Designing a minibinder against a GFA family protein

This site on a GFA family protein from Gammaproteobacteria mixes nonpolar side chains with acidic and basic ones. Covering it displaces water from both kinds of surface, and a binder has to balance the gains and costs. The starting design is a three-helix minibinder of 93 residues. Every structure and binding effect described here is computed rather than measured.

Target sequence: MATSLVATCTCGGFRFESEREPIFQLTCHCLHCRQVSQAPSTNFAFFKLAESEVKGKTVVHSFTTDSGTKTIRETCATCGEMLLDRTEGFPQIIGVVADRIQPPYEFQARCHVWVASKCNEVAVPEGVKMFAGNMH

Starting binder: NRFEKLFEKMAKLKKSMNKKEREKLIKRLQKLFDKLLKKQKEIRKKIKELEEEEKKGGLSKGGKKRLRILKKIEEELERMMQIIAVMIMILLN

In silico complex, binder last:
Amino acid sequence: MATSLVATCTCGGFRFESEREPIFQLTCHCLHCRQVSQAPSTNFAFFKLAESEVKGKTVVHSFTTDSGTKTIRETCATCGEMLLDRTEGFPQIIGVVADRIQPPYEFQARCHVWVASKCNEVAVPEGVKMFAGNMH
Amino acid sequence: NRFEKLFEKMAKLKKSMNKKEREKLIKRLQKLFDKLLKKQKEIRKKIKELEEEEKKGGLSKGGKKRLRILKKIEEELERMMQIIAVMIMILLN
Repeated sequence: MATSLVATCTCGGFRFESEREPIFQLTCHCLHCRQVSQAPSTNFAFFKLAESEVKGKTVVHSFTTDSGTKTIRETCATCGEMLLDRTEGFPQIIGVVADRIQPPYEFQARCHVWVASKCNEVAVPEGVKMFAGNMH
Repeated sequence: NRFEKLFEKMAKLKKSMNKKEREKLIKRLQKLFDKLLKKQKEIRKKIKELEEEEKKGGLSKGGKKRLRILKKIEEELERMMQIIAVMIMILLN
């Protein structure tokens, strides 16, 4: 059954749509996510790019992980909210900041990554797989 | 949990592989992902055609059975792609 999922930034300058539900969902606790988002963690929903449509201008922030993988985070060019994650080594997938996805969508993390840099105040739900760094 | 077992097995496999071996496996998994995606699109088109026939005049008993089988295949393809995506993500990191 087809479901239309929509994500927007607060200012409305960016829009993401997907015909289908995300293929994978995780919560990232890395310092880069915390700095860019100004939040203690970032929830990502990953979608097949082939089922997705992206509109709006973004600013690109790139960095290379310890494993050598280039990661791209995109913020709205107008309001600065963090919106997208793209991983160079897996171009078929696009990550979307799950908090931007409109109801009735409900985020359910499959795992948490980079918990070694997690804020003490942030709890990881019981039974959810944790990685000190990226997925191992 | 199915994904917990996958995480454990993949972490062990990754540890036994050098960087070139991991990159080669990632490329093979990406090709499989693309093949499954293409097949899923084909199956979804057939499902949509049968659903439109059902709305217009109904389906025969054979048509209803075919629709049910195609929907099950489509779900299995999605599950396989989820597993492959997790494998690629683990190997990349």

All replacements are in the binder. Each variant is built from and compared with the reference, the best design so far, which is initially the starting binder.

What happens with Glu4 to Asp, Arg44 to Lys and Glu78 to Arg?

Result: This variant is predicted to be very harmful and is dropped. In helix 3, Glu78 forms a salt bridge with target Lys48. Arg78 pairs with target Glu21 instead, but brings positive charge near target Arg20 and Lys48. Asp4 gains a bridge to target Lys129, and Lys44 keeps one to target Glu51. Repulsion at position 78 is a plausible cause, though it is not isolated.

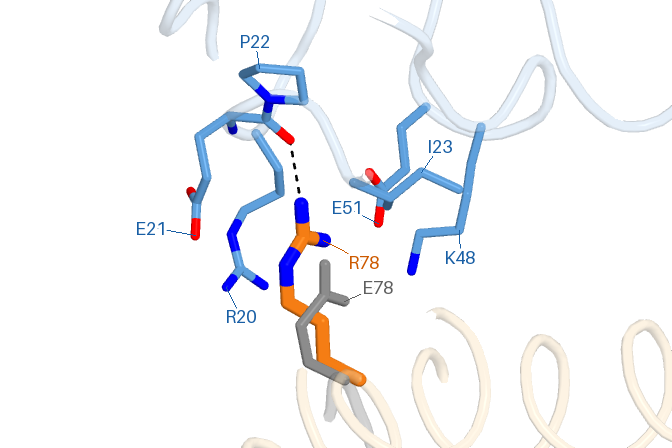
Glu78 to Arg, with the old side chain gray, the new one orange, and target residues including Arg20, Glu21 and Lys48 blue. In every panel, a dashed line is a polar contact in that particular model; a bond that most other predictions lack is treated as absent in the text.

How do Leu37 to Ser, Arg44 to Phe and Glu78 to Met fare?

Result: They are predicted to be harmless, with no gain, so the reference stands. Salt bridges from positions 44 and 78 give way to packing around target Arg20. Meanwhile, Ser37 hydrogen-bonds to target Lys48, which Leu37 only grazes, and binder Lys41 pairs with target Glu51. These gains may offset the losses.

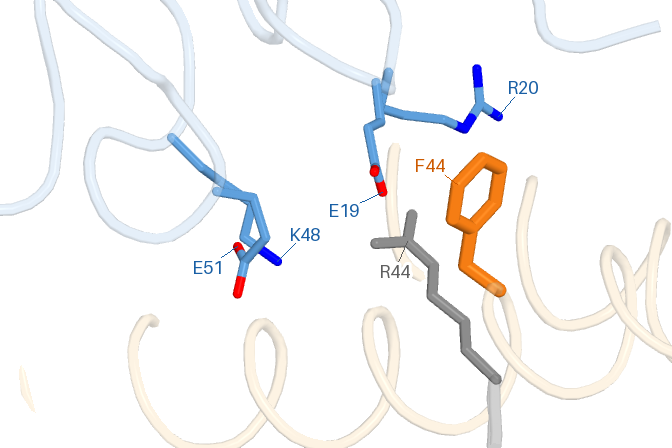
Arg44 to Phe, with target Glu19, Arg20, Lys48 and Glu51.

What does Glu78 to Ser do alone?

Result: The replacement is predicted to be harmful and is not kept. Serine loses the bridge to target Lys48 and finds no steady partner. Since the variant with Met78 is tolerated, the cost seems to come from losing that bridge without compensation.

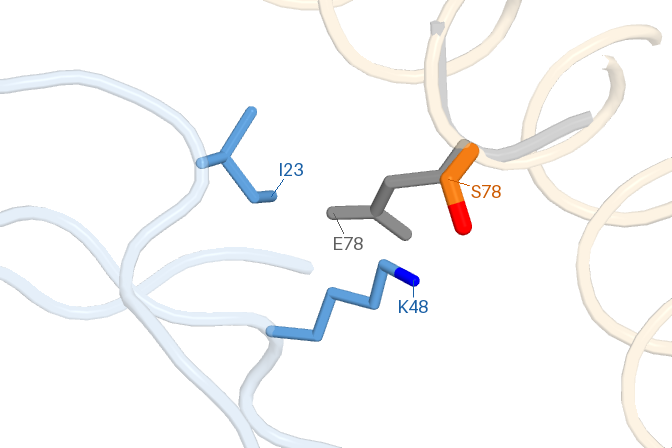
Glu78 to Ser, with target Ile23 and Lys48.

What follows from Phe33 to Met, Ala85 to His and Leu92 to Met?

Result: Predicted to be very harmful, the set is discarded. In the reference, Phe33 rests against target Ile23 and Gln92, Ala85 meets target Phe90, and the Leu92 backbone hydrogen-bonds to target Ser67 and Thr69. The variant cannot be placed reliably, so its contacts are unknown. Burying a polar histidine may be costly, but any of the three could be responsible.

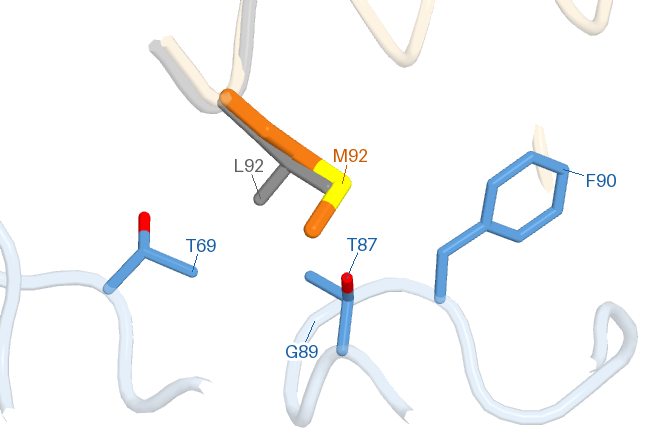
Leu92 to Met, with the variant laid onto the reference pose beside target Thr69, Gly89 and Phe90.

What about Gln40 to Glu, Lys41 to Asp and Met81 to Ile?

Result: The predicted effect is harmful, and the reference stays. In helix 2, Glu40 turns a hydrogen bond with target Lys48 into a salt bridge, but sits near target Glu51. Asp41 loses a faint contact with target Ala50, while Ile81, like methionine, lies against target Lys48. Repulsion between acids may outweigh the new bridge.

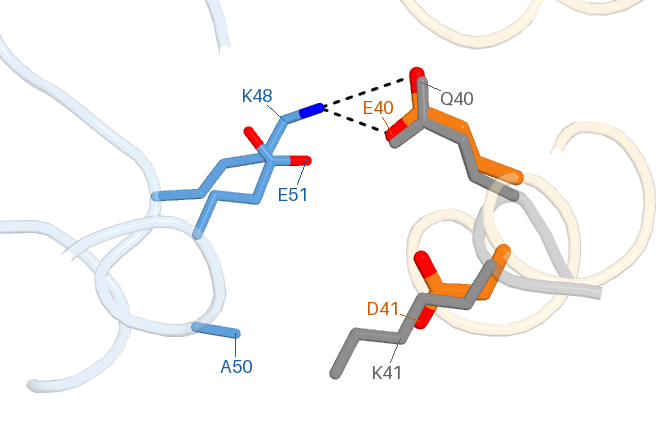
Gln40 to Glu and Lys41 to Asp, with target Lys48, Ala50 and Glu51.

How does the design respond to Phe3 to Trp, Gln30 to Leu and Phe33 to Glu?

Result: This combination is predicted to be neutral and is not adopted. Trp3 keeps the contact with target Arg110. Leu30 trades a hydrogen bond to target Gly89 for packing against target Lys48 and Gln92, and Glu33 trades aromatic packing for bridges to target Arg20 and Lys48. The binder shifts and loses hydrogen bonds from Asp34 and Gln40, so gains and losses apparently cancel.

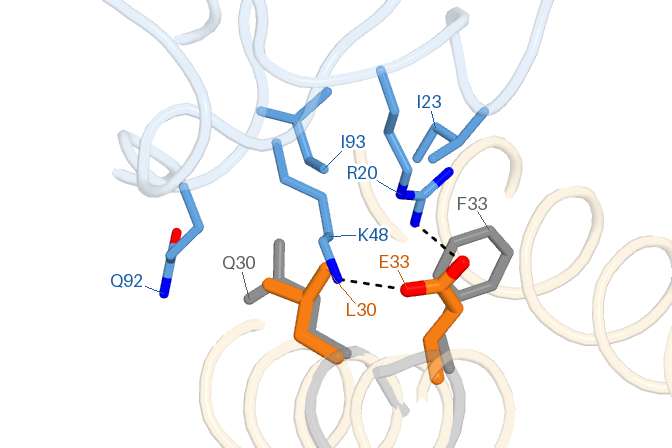
Phe33 to Glu and Gln30 to Leu near target Arg20, Lys48 and Gln92, with the old binder laid onto the new pose.

What is the effect of changing the binder's own Lys48 to Asp?

Result: It is predicted to be helpful, and this variant becomes the reference. Neither side chain at this helix 2 position steadily touches the target. Elsewhere, Gln30 gains contact with target Gln92, Phe33 meets target Lys48, and Gln40 hydrogen-bonds to target Arg20, while Arg44 loses its bridge to target Glu51 and its proximity to target Lys48. A less positive helix may suit the target's basic residues, but no direct contact explains the gain.

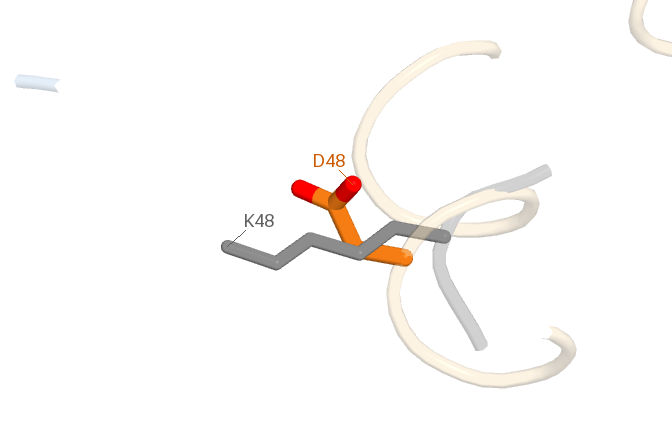
Binder Lys48 to Asp, with no target residue close enough to draw.

What comes of Phe3 to Trp, Arg44 to Phe and Arg79 to Phe?

Result: The trio is predicted to be harmless but no better, and is left behind. Trp3 adds contact with target Phe24, Phe44 replaces a like-charge approach to target Arg20 with packing, and position 79 still has no steady partner. Losses elsewhere, including the Gln40 hydrogen bond to target Arg20, may balance these gains.

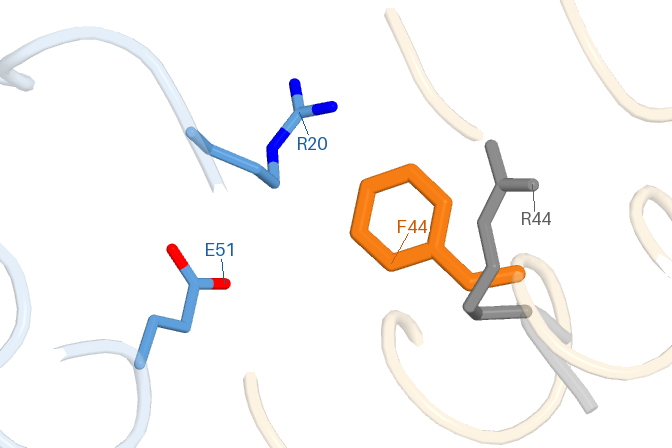
Arg44 to Phe, with target Arg20 and Glu51.

How do Phe3 to Met, Glu4 to Lys and Ile88 to Thr compare with the reference?

Result: They are predicted to be harmful and are dropped. In helix 1, Met3 loses contact with target Arg110, and Lys4 loses glutamate's light touch on target Lys129. Thr88 still meets target Phe90, though with a smaller, more polar side chain. Poorer packing at position 3 or 88 could explain the decline.

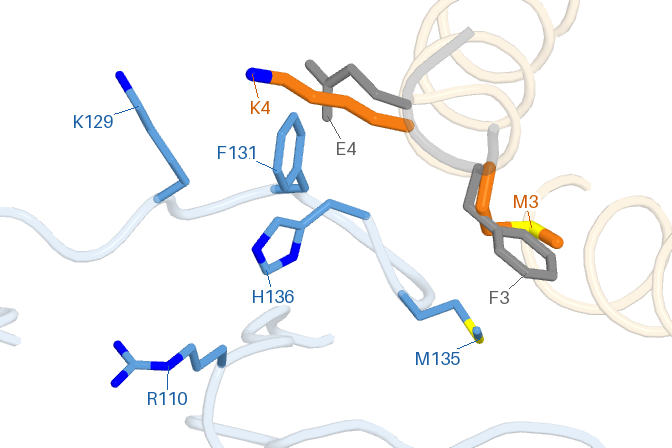
Phe3 to Met and Glu4 to Lys, with target Arg110, Lys129 and Phe131.

What do Glu78 to Pro, Val86 to Ile and Ile88 to Met do together?

Result: A very harmful effect is predicted, so none is kept. Pro78 forfeits the bridge to target Lys48, and the binder shifts, although Ile86 reaches target Phe24 and Met88 stays against target Phe90. Proline lacks the backbone hydrogen that a helix uses for bonding, so it may also distort helix 3.

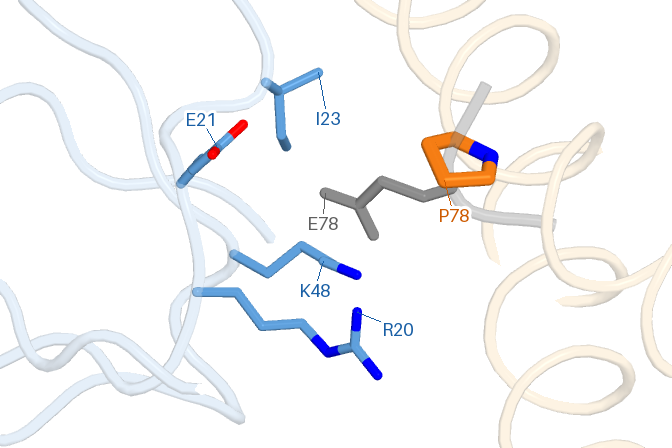
Glu78 to Pro, with target Arg20, Glu21, Ile23 and Lys48.

What happens with Asp34 to Gln, Glu74 to Gly and Ile90 to His?

Result: This variant is predicted to be very harmful and is set aside. Gln34 loses the hydrogen bond to target Gln92. Gly74 loses the bridge to target Arg20 and may loosen its helix. His90 retains contact with target Met135 and His136 but is more polar than isoleucine. Each could contribute.

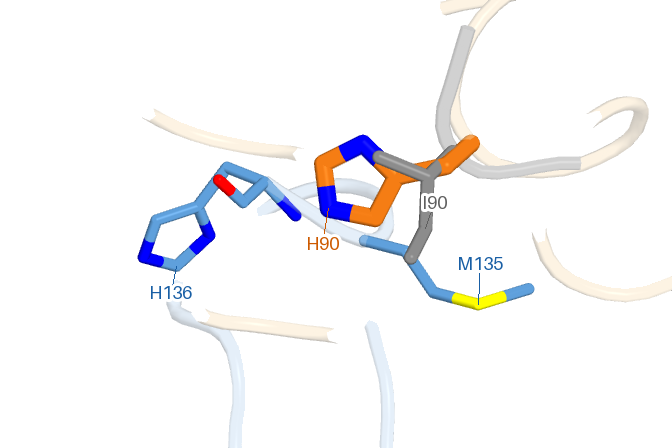
Ile90 to His, with target Met135 and His136.

And with Glu74 to Asn, Ile90 to Val and Asn93 to Gln?

Result: These are predicted to be harmful, leaving the reference in place. The bridge to target Arg20 disappears again, and the shorter Val90 loses target Met135 and His136. Gln93 has a backbone hydrogen bond to target Ser67 but no longer engages target Asn134. The binder also shifts, perhaps because several holds on the target loosen at once.

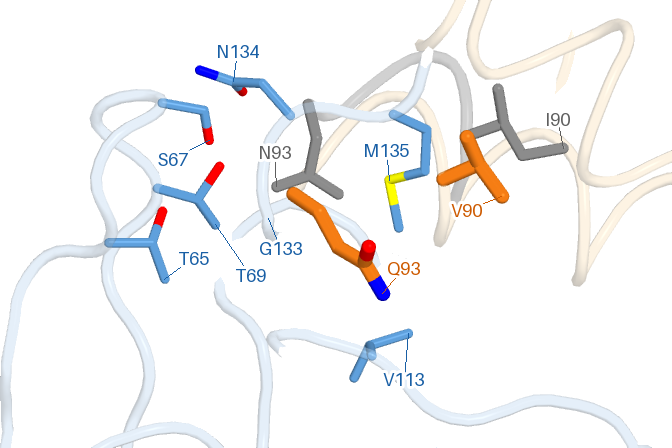
Asn93 to Gln and Ile90 to Val, with target Ser67, Asn134 and Met135.

What does Glu4 to Arg do alone?

Result: The reversal is predicted to be harmless, without benefit, and is not retained. Glu4 only brushes target Lys129, and Arg4 has no steady partner, so there seems to be little to lose.

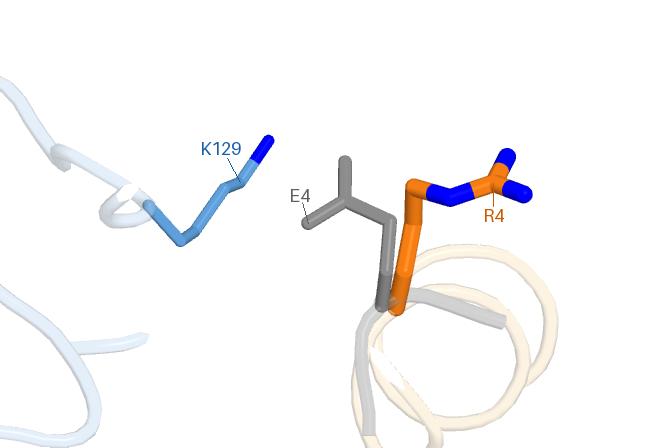
Glu4 to Arg, with target Lys129.

How does Glu75 to Ala fare?

Result: Its predicted effect is neutral, and the reference is unchanged. Neither residue at this helix 3 position makes steady target contact, unlike nearby Glu74 and Glu78, which probably explains the tolerance.

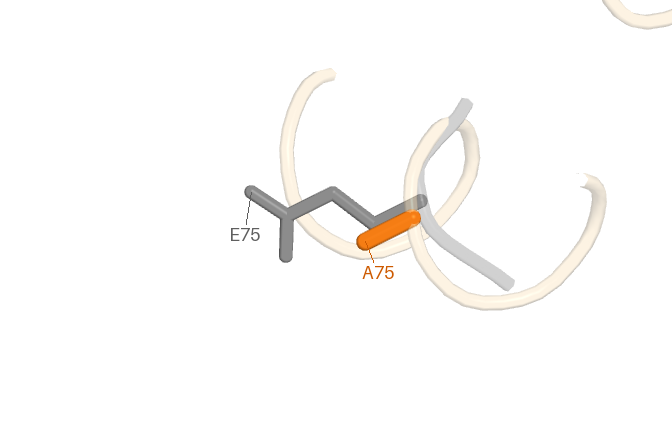
Glu75 to Ala, with no target residue close enough to draw.

What follows from Phe7 to Ala?

Result: It is predicted to be harmless, though no improvement, and is not carried forward. Phe7 lies against target Cys111, Lys129, Phe131 and Met135, whereas alanine only grazes target Phe131. Binder Phe3 picks up target Phe24, Cys111 and Lys129, suggesting that one ring can partly cover for the other.

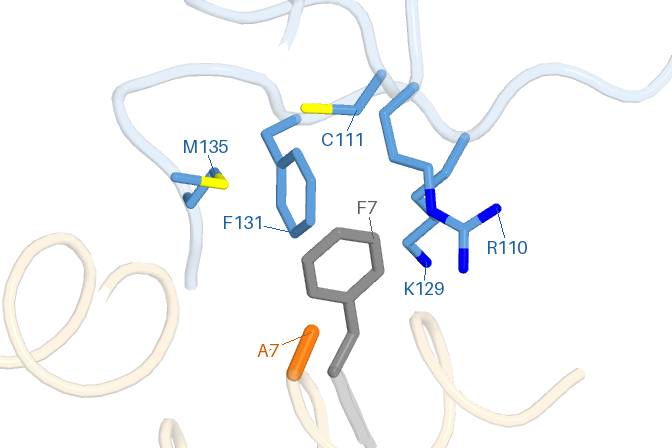
Phe7 to Ala, with target Cys111, Lys129, Phe131 and Met135.

What comes of Phe3 to Trp, Glu23 to Lys and Ala85 to Phe?

Result: The set is predicted to be helpful and becomes the reference. Ala85 touches only target Phe90, while Phe85 also reaches target Ile23, Phe24, Phe46 and Ile93. Trp3 adds target Phe24, position 23 has no steady contact before or after, and binder Glu4 gains a bridge to target Lys129. Filling a nonpolar pocket with Phe85 is the likeliest explanation, since Trp3 also appears in two neutral variants, but no variant isolates it.

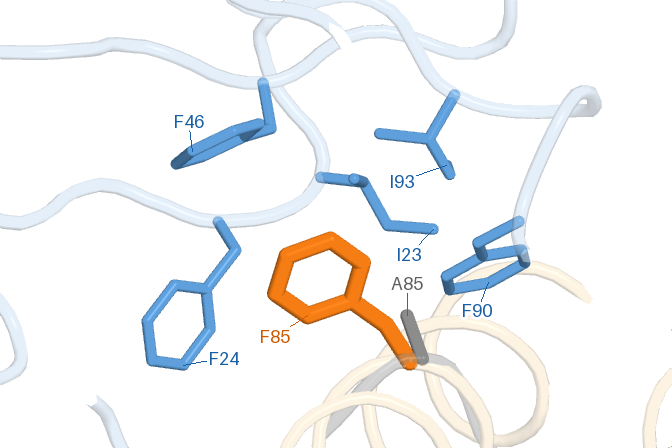
Ala85 to Phe, with target Ile23, Phe24, Phe46, Phe90 and Ile93.

The best design overall carries Phe3 to Trp, Glu23 to Lys, Lys48 to Asp and Ala85 to Phe. It is predicted to bind better than the starting binder, and its interface is modelled with confidence.

Final binder: NRWEKLFEKMAKLKKSMNKKERKKLIKRLQKLFDKLLKKQKEIRKKIDELEEEEKKGGLSKGGKKRLRILKKIEEELERMMQIIFVMIMILLN

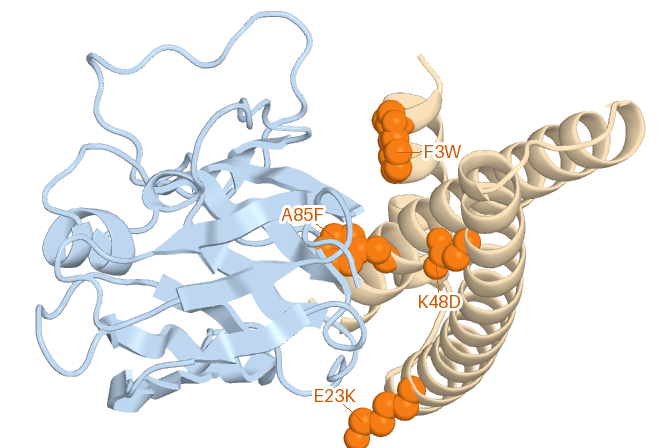
The final complex, with the target pale blue, the binder pale orange and side chains that differ from the start as orange spheres.

The predictions favor a nonpolar face on helix 3: an aromatic ring at position 85 among target Ile23, Phe24, Phe46, Phe90 and Ile93, supported by binder Val86, Ile88, Met89 and Ile90. Around it, they favor acids at positions 74 and 78 facing target Arg20 and Lys48, with hydrogen bonds from binder Asp34, Gln40 and Asn93. Aspartate is preferred to lysine at binder position 48, despite making no steady contact. Helix 1 contributes aromatic packing at positions 3 and 7, though the ring at 7 can be spared when Phe3 is present, and positions 4 and 75 tolerate the single replacements tried.

The predictions argue against removing the salt bridge at position 78 without compensation. Less certainly, because the evidence comes from combined replacements, they also disfavor losing Glu74, placing arginine or proline at 78, adding acids near target Glu51, and making the nonpolar face smaller or more polar.